# Reshaping an antibody Fv against an antibiotic biosynthesis monooxygenase

The target was an antibiotic biosynthesis monooxygenase from Acetobacteraceae, possibly a single domain of the full protein. Its binding site spanned two helical stretches, the end of a strand and the adjoining loops. Every structure and outcome described here was computed, and none was measured.

Target sequence: MFTIVRKFRLTRGAAEEVARRVQEGFVPLLRELPGFRGYYLFDGGPDVLVSIRIFDTADEALASNETAANWIRDNILEFVKGMPEVMAGDVLVTASSLP

Starting Fv: VH: EVQLVQSGAEVKKPGASVKVSCKASGYTSTSTYTYWVRQAPGQGLEWIGEIYTGNGSTNFNEKFKSRATLTVDTSTSTAYLELSSLRSEDTAVYYCARGLYFAYWGQGTLVTVSS VL: DIQMTQSPSSLSASVGDRVTITCKASQNVRSALAWFQQKPGKAPKGLIRSASTLLSGVPSRFSGSGSGTDFTLTISSLQPEDFATYYCQQDYGDPITFGQGTKVEIK

Predicted structure:
Amino acid sequence: MFTIVRKFRLTRGAAEEVARRVQEGFVPLLRELPGFRGYYLFDGGPDVLVSIRIFDTADEALASNETAANWIRDNILEFVKGMPEVMAGDVLVTASSLP
Amino acid sequence: EVQLVQSGAEVKKPGASVKVSCKASGYTSTSTYTYWVRQAPGQGLEWIGEIYTGNGSTNFNEKFKSRATLTVDTSTSTAYLELSSLRSEDTAVYYCARGLYFAYWGQGTLVTVSS
Amino acid sequence: DIQMTQSPSSLSASVGDRVTITCKASQNVRSALAWFQQKPGKAPKGLIRSASTLLSGVPSRFSGSGSGTDFTLTISSLQPEDFATYYCQQDYGDPITFGQGTKVEIK
């Protein structure tokens, strides 16, 4: 498995609206992508959101970047300040519990 | 649809403190600001400060920073403004507002400070 | 602090008139400019965000324009329900500041 993490700085007060748009518009697109395993968008503090995308393989994860870039440009770019910080890499350990 | 309901009007003497509540219903996201704005009689709007529900971070108009305290109770979806060392100049309607672009406003709380 | 200055302070107009209110910022605020309507005894209500974007549910007779330091709110055909005081607001810099208000009276 491979993960991509992006930290977004947003315009004042935009986090709630960005999260709503992601839930309604972006998550359905991710569910259709090959190798998609999971997505998290969490509150990183005032005007900061952090996204985590998880895929079966690095190639599938990196291929998802174009879908994400197009969706961000078309739906939330007006709220994004500067370039997102990006981290990506192989998942070395996995663990989960019942829901 | 978010609704903001504020506590009732208050009459205070100079030097006292007041605590105004602002209860949100219809939506409970913590990834949002509650803003506080006041309006003196016949005057315009003045921003007091803001609090981020997710972690309690505050930002104040410097004019109020030494006398104002902002808090949130996420279990009841209620924000609070406390203003201390009241003066007659603090007589105003105090509003809470919430959401992107100040989308939702409370009905206002009249605080009257008189000797 | 970024000062917001509105003109005029008040005006009277007839139903159907075109009304223009200006707002001038003491510093460049980009497009971080909003317009609010406030009726007597009521909380403010948002009209315009980002200088020119109408908020949901706001009649299309309202429009906003400008960037930088000079901004305009226009009501293309004044209606009786538009009697109110209008405020501009910047949130580019801290503190958030409002204009002093423009009172619109219907003749």

Residues are numbered sequentially along each chain, without a standard antibody scheme. On the target, Arg12 and Gly13 led into a helix carrying Ala14, Glu16, Glu17 and Arg21. Asp43, Gly45, Pro46 and Asp47 formed an acidic turn, while Glu78, Phe79 and Lys81 made up another patch. Each round was compared with the baseline, the best design up to that point.

## Round 1

The first substitution was heavy-chain tyrosine 52 to histidine. The tyrosine had hydrogen-bonded to target Asp43 and packed against Asp43, Gly45 and Pro46.

The modelled interface deteriorated sharply. Histidine kept the hydrogen bond but lost the packing. The Fv shifted, and heavy-chain Ser31 lost its bonds to target Glu16 and Asp43. The larger ring had probably helped seat the antibody on the turn.

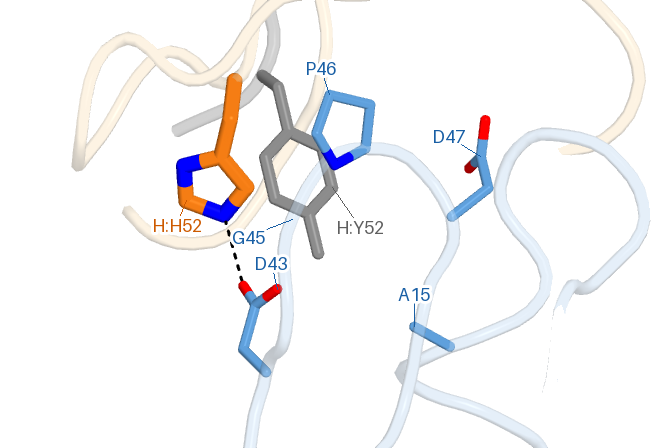
Heavy-chain tyrosine 52 to histidine beside target Asp43, Gly45 and Pro46, with the old side chain gray, the new one orange and target residues blue. The close-ups each come from a single predicted structure, whose polar contacts are dashed; the description keeps to bonds found in a majority of the models.

## Round 2

Heavy-chain tyrosine 27 to phenylalanine was paired with light-chain aspartate 94 to glutamate. Tyr27 had packed against target Glu16 and hydrogen-bonded to it, and Asp94 had formed a salt bridge with target Arg12.

Predicted binding was weaker. Glu94 preserved the salt bridge, but Phe27, lacking the hydroxyl, only grazed Glu16. That loss was the likelier cause, though neither substitution was tested alone.

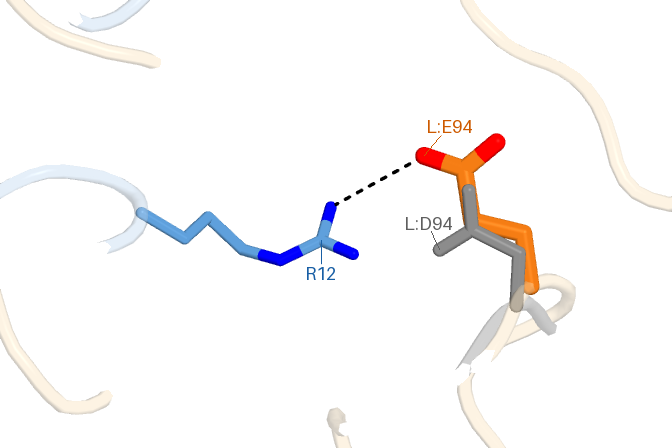
Light-chain aspartate 94 to glutamate, with target Arg12.

## Round 3

Next came heavy-chain tyrosine 33 to tryptophan and light-chain tyrosine 92 to glutamate. Tyr33 had lain against target Arg12, Gly13 and Asp47, hydrogen-bonding to the last. Tyr92 had no persistent contact.

The modelled interface improved, and both substitutions entered the baseline. Trp33 retained a bond to Asp47 and packed on Pro46 and Asp47, giving up Arg12 and Gly13. An indole suits such a spot, offering a broad face to proline and an NH to a carboxylate. Glu92 also made no lasting contact, but an indirect contribution could not be excluded.

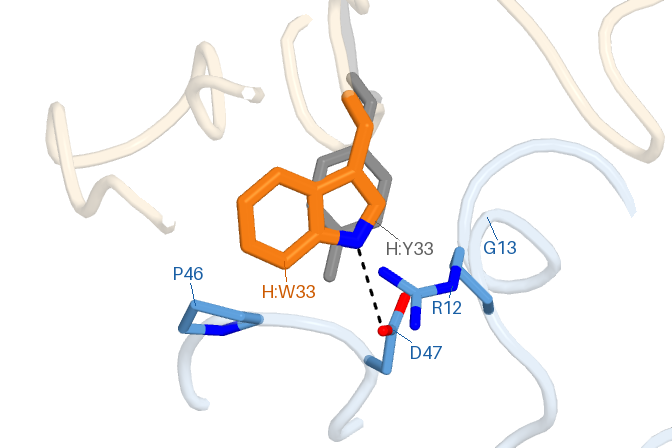
Heavy-chain tyrosine 33 to tryptophan, with target Arg12, Gly13, Pro46 and Asp47.

## Round 4

The lone substitution was heavy-chain leucine 100 to isoleucine, in CDR-H3. Leucine had packed against target Gly13, Ala14 and Phe79.

This was predicted to diminish binding. Isoleucine still met Ala14 and Phe79 but no longer packed on Gly13. Since the two residues are isomers, shape was the likely issue: branching nearer the backbone may have fitted this surface less well.

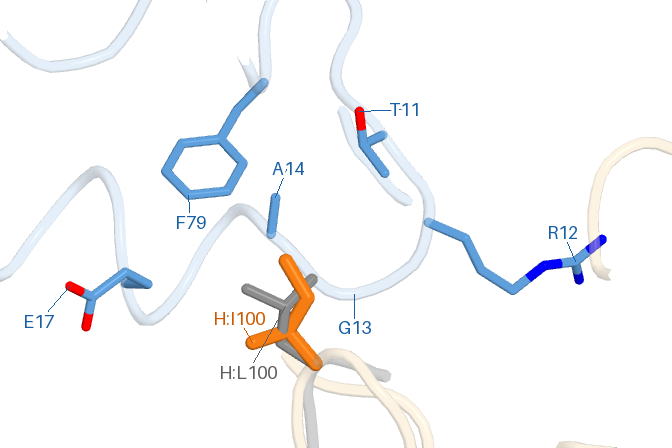
Heavy-chain leucine 100 to isoleucine, with target Gly13, Ala14, Glu17 and Phe79.

## Round 5

Heavy-chain glycine 54 to serine accompanied light-chain proline 95 to threonine. Neither original residue had a stable contact with the target.

Predicted binding was stronger, and the pair was carried forward. Ser54 hydrogen-bonded to target Asp43, while heavy-chain Tyr52 let go of that residue. Thr95 only brushed target Arg12, but its loop engaged the arginine differently: light-chain Asp91 packed against it, the Gly93 backbone hydrogen-bonded to it, and Asp94 lost its salt bridge. Removing the proline may have freed CDR-L3 to settle around Arg12, although either substitution could have supplied the gain.

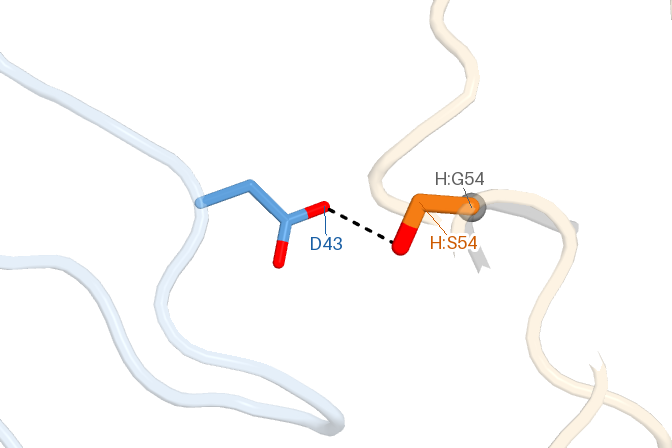
Heavy-chain glycine 54 to serine, with target Asp43.

## Round 6

This round tried heavy-chain serine 57 to lysine, where the serine had rested against target Pro46.

Predicted binding was essentially unchanged, so the baseline stood. Lysine also packed on Pro46 but formed no salt bridge with the acidic turn, which may explain why its charge brought nothing.

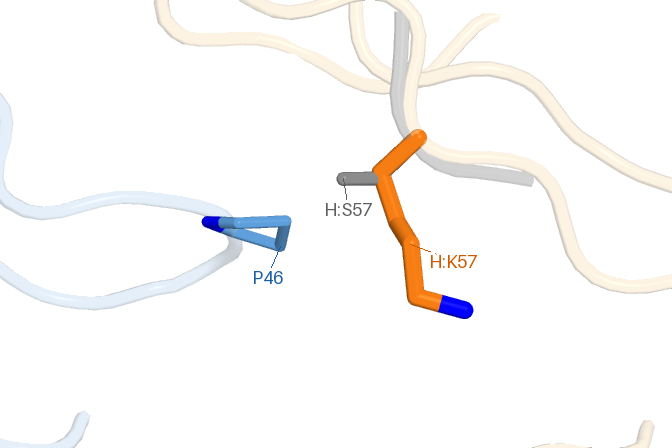
Heavy-chain serine 57 to lysine, with target Pro46.

## Round 7

Heavy-chain leucine 100 to threonine was combined with light-chain arginine 49 to tyrosine. Leu100 had packed on target Ala14, Glu17 and Phe79. Arg49, a framework residue, had formed a salt bridge with target Glu78.

The modelled interface deteriorated. Thr100 hydrogen-bonded to the Gly13 backbone but lost the packing on Glu17, and Tyr49 reduced the salt bridge to a hydrogen bond. The new polar contacts apparently did not repay the loss of hydrophobic bulk, charge pairing or both.

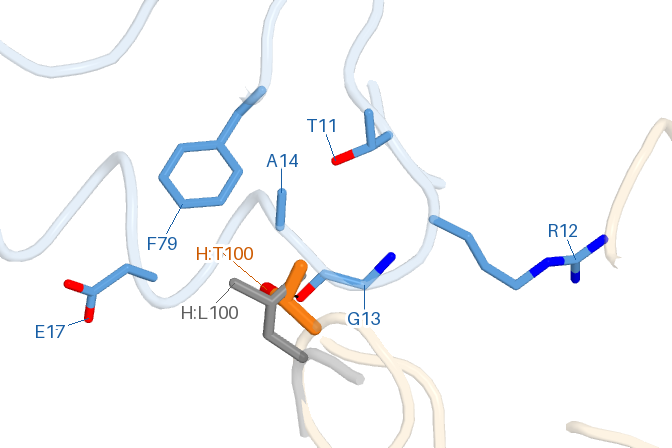
Heavy-chain leucine 100 to threonine, with target Gly13, Ala14, Glu17 and Phe79.

## Round 8

Both substitutions were heavy-chain: serine 29 to asparagine and tyrosine 52 to leucine. Ser29 had packed against target Glu16 and bonded to it through its backbone, while Tyr52 had covered target Gly45 and Pro46.

Predicted binding was much weaker. Asn29 lost hold of Glu16, Leu52 reached only Pro46, and a salt bridge between light-chain Asp91 and target Arg12 disappeared. As with histidine, the packing on Gly45 was gone, suggesting a need for tyrosine's broad ring, though Asn29 may have shared the blame.

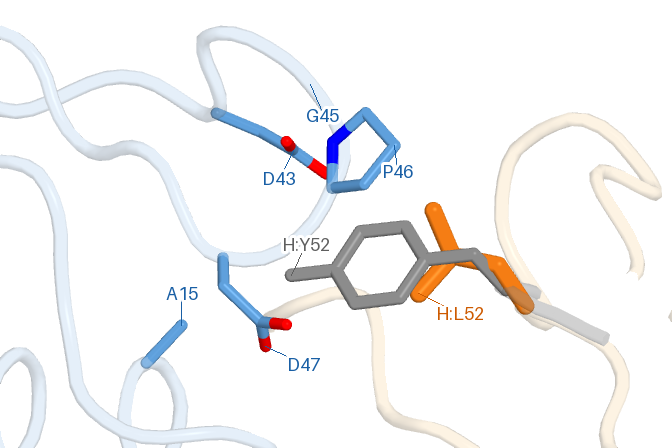
Heavy-chain tyrosine 52 to leucine, with target Asp43, Gly45 and Pro46.

## Round 9

Heavy-chain leucine 100 to methionine came with light-chain arginine 49 to leucine. As before, Leu100 had lain on target Ala14, Glu17 and Phe79, and Arg49 had paired with target Glu78.

Together they were predicted to diminish binding. Methionine kept leucine's contacts and added Gly13, whereas Leu49 did not engage the target. The missing salt bridge was the more obvious suspect, but methionine's flexibility might also have carried a cost.

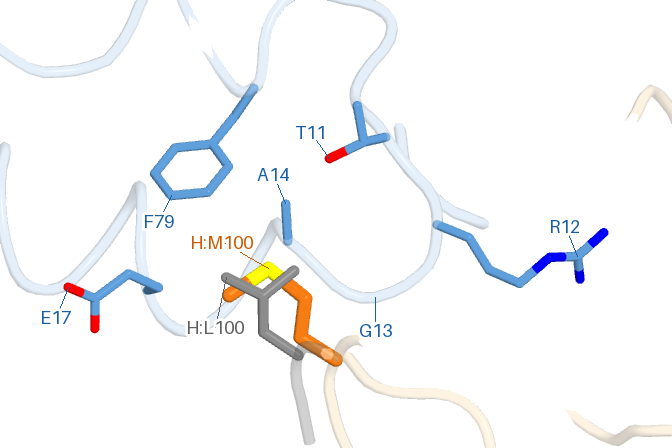
Heavy-chain leucine 100 to methionine, with target Gly13, Ala14, Glu17 and Phe79.

## Round 10

The substitution here was heavy-chain tyrosine 101 to glycine. The tyrosine had only skimmed target Thr11, Glu78 and Phe79.

The change was predicted to boost binding and joined the baseline. Glycine made no steady contact, but light-chain Arg49 now packed on Phe79, despite also lying near the like-charged target Arg21. Light-chain Asp91 exchanged its salt bridge with target Arg12 for a backbone hydrogen bond. Removing a bulky, poorly engaged ring probably let its neighbours fit more closely.

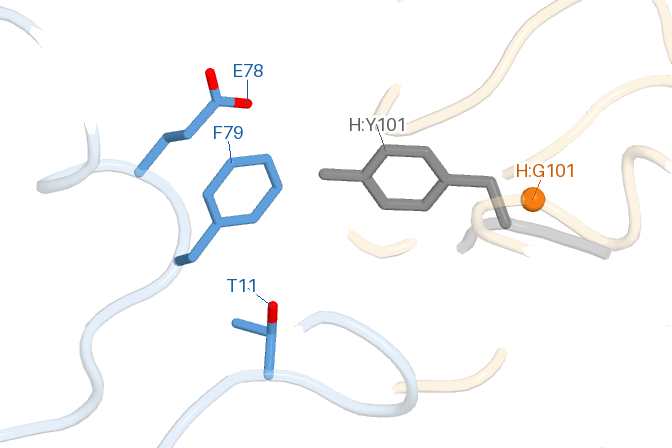
Heavy-chain tyrosine 101 to glycine, with target Thr11, Glu78 and Phe79.

## Round 11

Two heavy-chain substitutions were made in CDR-H2, serine 54 to valine and serine 57 to glycine. Ser54 had hydrogen-bonded to target Asp43, and Ser57 had lightly touched target Pro46.

Predicted binding was weaker. Valine barely reached Asp43, and Gly57 lost contact. Heavy-chain Tyr52 regained its bond and packing with Asp43, apparently without compensating. The result was consistent with a preference for a small hydroxyl at position 54, though it did not isolate that effect.

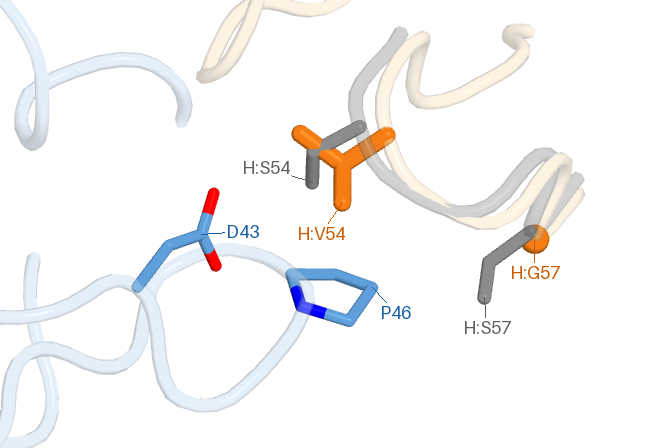
Heavy-chain serine 54 to valine and serine 57 to glycine, with target Asp43 and Pro46.

## Round 12

Heavy-chain threonine 32 to asparagine altered a residue in marginal contact with target Glu16.

The modelled interface fared about the same, and the threonine stayed. Asn32 packed on Glu16 and hydrogen-bonded to it, and heavy-chain Ser29 gained a bond there too. Why this brought no benefit was unclear from the contacts.

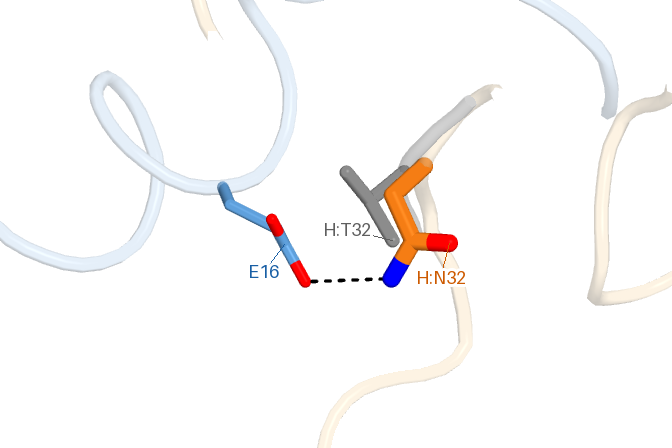
Heavy-chain threonine 32 to asparagine, with target Glu16.

## Round 13

Heavy-chain threonine 30 to isoleucine was tried with light-chain serine 50 to isoleucine. The original residues had grazed target Asp43 and Glu78, respectively.

The modelled interface deteriorated. Ile30 remained peripheral, Ile50 packed against Glu78, and heavy-chain Leu100 lost its packing on target Gly13. Hydrophobic groups beside carboxylates can displace water without replacing its hydrogen bonds, a plausible cost here.

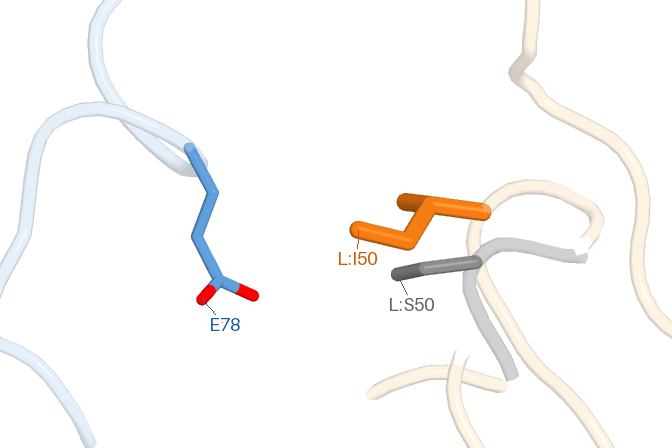
Light-chain serine 50 to isoleucine, with target Glu78.

## Round 14

This round joined heavy-chain glutamate 50 to tyrosine with light-chain arginine 49 to histidine. Glu50 had formed a salt bridge with target Arg12. Arg49 had paired with target Glu78 and packed on Phe79, close to Arg21.

Predicted binding was far weaker. Tyr50 packed against Arg12 and hydrogen-bonded to it, but light-chain Asp91 lost its backbone bond to that arginine and Ile96 its packing. His49 scarcely touched Phe79. Losing charge pairing at both places probably outweighed the new contacts.

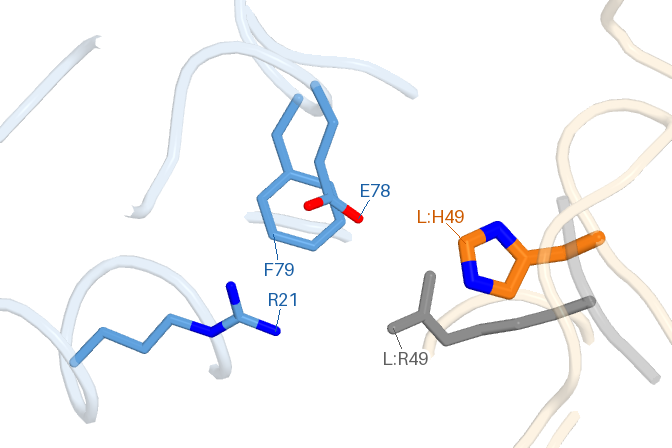
Light-chain arginine 49 to histidine, with target Arg21, Glu78 and Phe79.

## Round 15

The heavy-chain substitutions were serine 31 to proline and glutamate 50 to aspartate. Ser31 had hydrogen-bonded to target Asp43, and Glu50 had paired with target Arg12.

The modelled interface deteriorated markedly. Proline, which has no hydrogen-bond donor, only brushed target Ala15, Glu16 and Asp43. Asp50 kept the salt bridge, yet light-chain Asp91 again lost its backbone bond to Arg12. The shorter acid may have displaced the arginine, or the proline may have distorted CDR-H1.

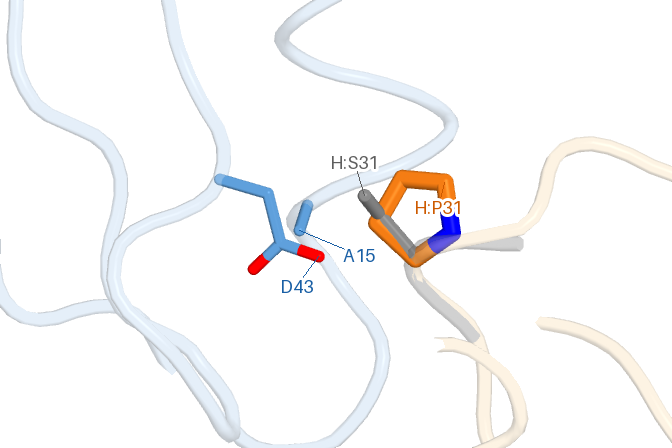
Heavy-chain serine 31 to proline, with target Ala15 and Asp43.

## The final design

The best design emerged from round 10. It carried heavy-chain Trp33, Ser54 and Gly101 with light-chain Glu92 and Thr95. Its interface was modelled with confidence, and its predicted binding was much stronger than that of the starting Fv.

Final Fv: VH: EVQLVQSGAEVKKPGASVKVSCKASGYTSTSTWTYWVRQAPGQGLEWIGEIYTSNGSTNFNEKFKSRATLTVDTSTSTAYLELSSLRSEDTAVYYCARGLGFAYWGQGTLVTVSS VL: DIQMTQSPSSLSASVGDRVTITCKASQNVRSALAWFQQKPGKAPKGLIRSASTLLSGVPSRFSGSGSGTDFTLTISSLQPEDFATYYCQQDEGDTITFGQGTKVEIK

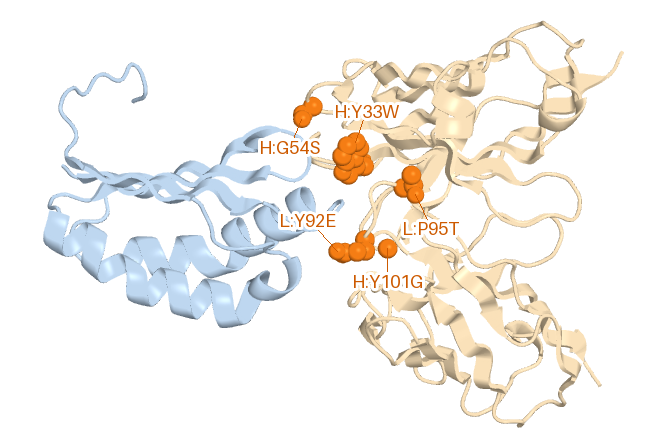
The final complex, with the target pale blue, the Fv pale orange and side chains that differ from the start as orange spheres.

## What this target wants

The predictions favored enclosing target Arg12, with heavy-chain Glu50 supplying the opposite charge, heavy-chain Tyr35 and light-chain Ile96 packing against it, and the CDR-L3 backbone offering hydrogen bonds. At the target's acidic turn they favored large aromatics, heavy-chain Trp33 and Tyr52, over Pro46, and small hydroxyls, heavy-chain Ser31 and Ser54, toward Asp43.

Heavy-chain Leu100 suited the surface formed by target Gly13, Ala14, Glu17 and Phe79, and glycine beside it did better than tyrosine. Light-chain Arg49 offered both charge for target Glu78 and packing for Phe79. Every design that replaced it had weaker predicted binding, though each carried a second substitution.

The models argued against smaller residues at heavy-chain 52 and β-branching at heavy-chain 100. Less certainly, since these came in pairs, they disfavored replacing heavy-chain Glu50, removing hydrogen bonds to target Glu16 or Asp43, and placing hydrophobic side chains beside the target's carboxylates.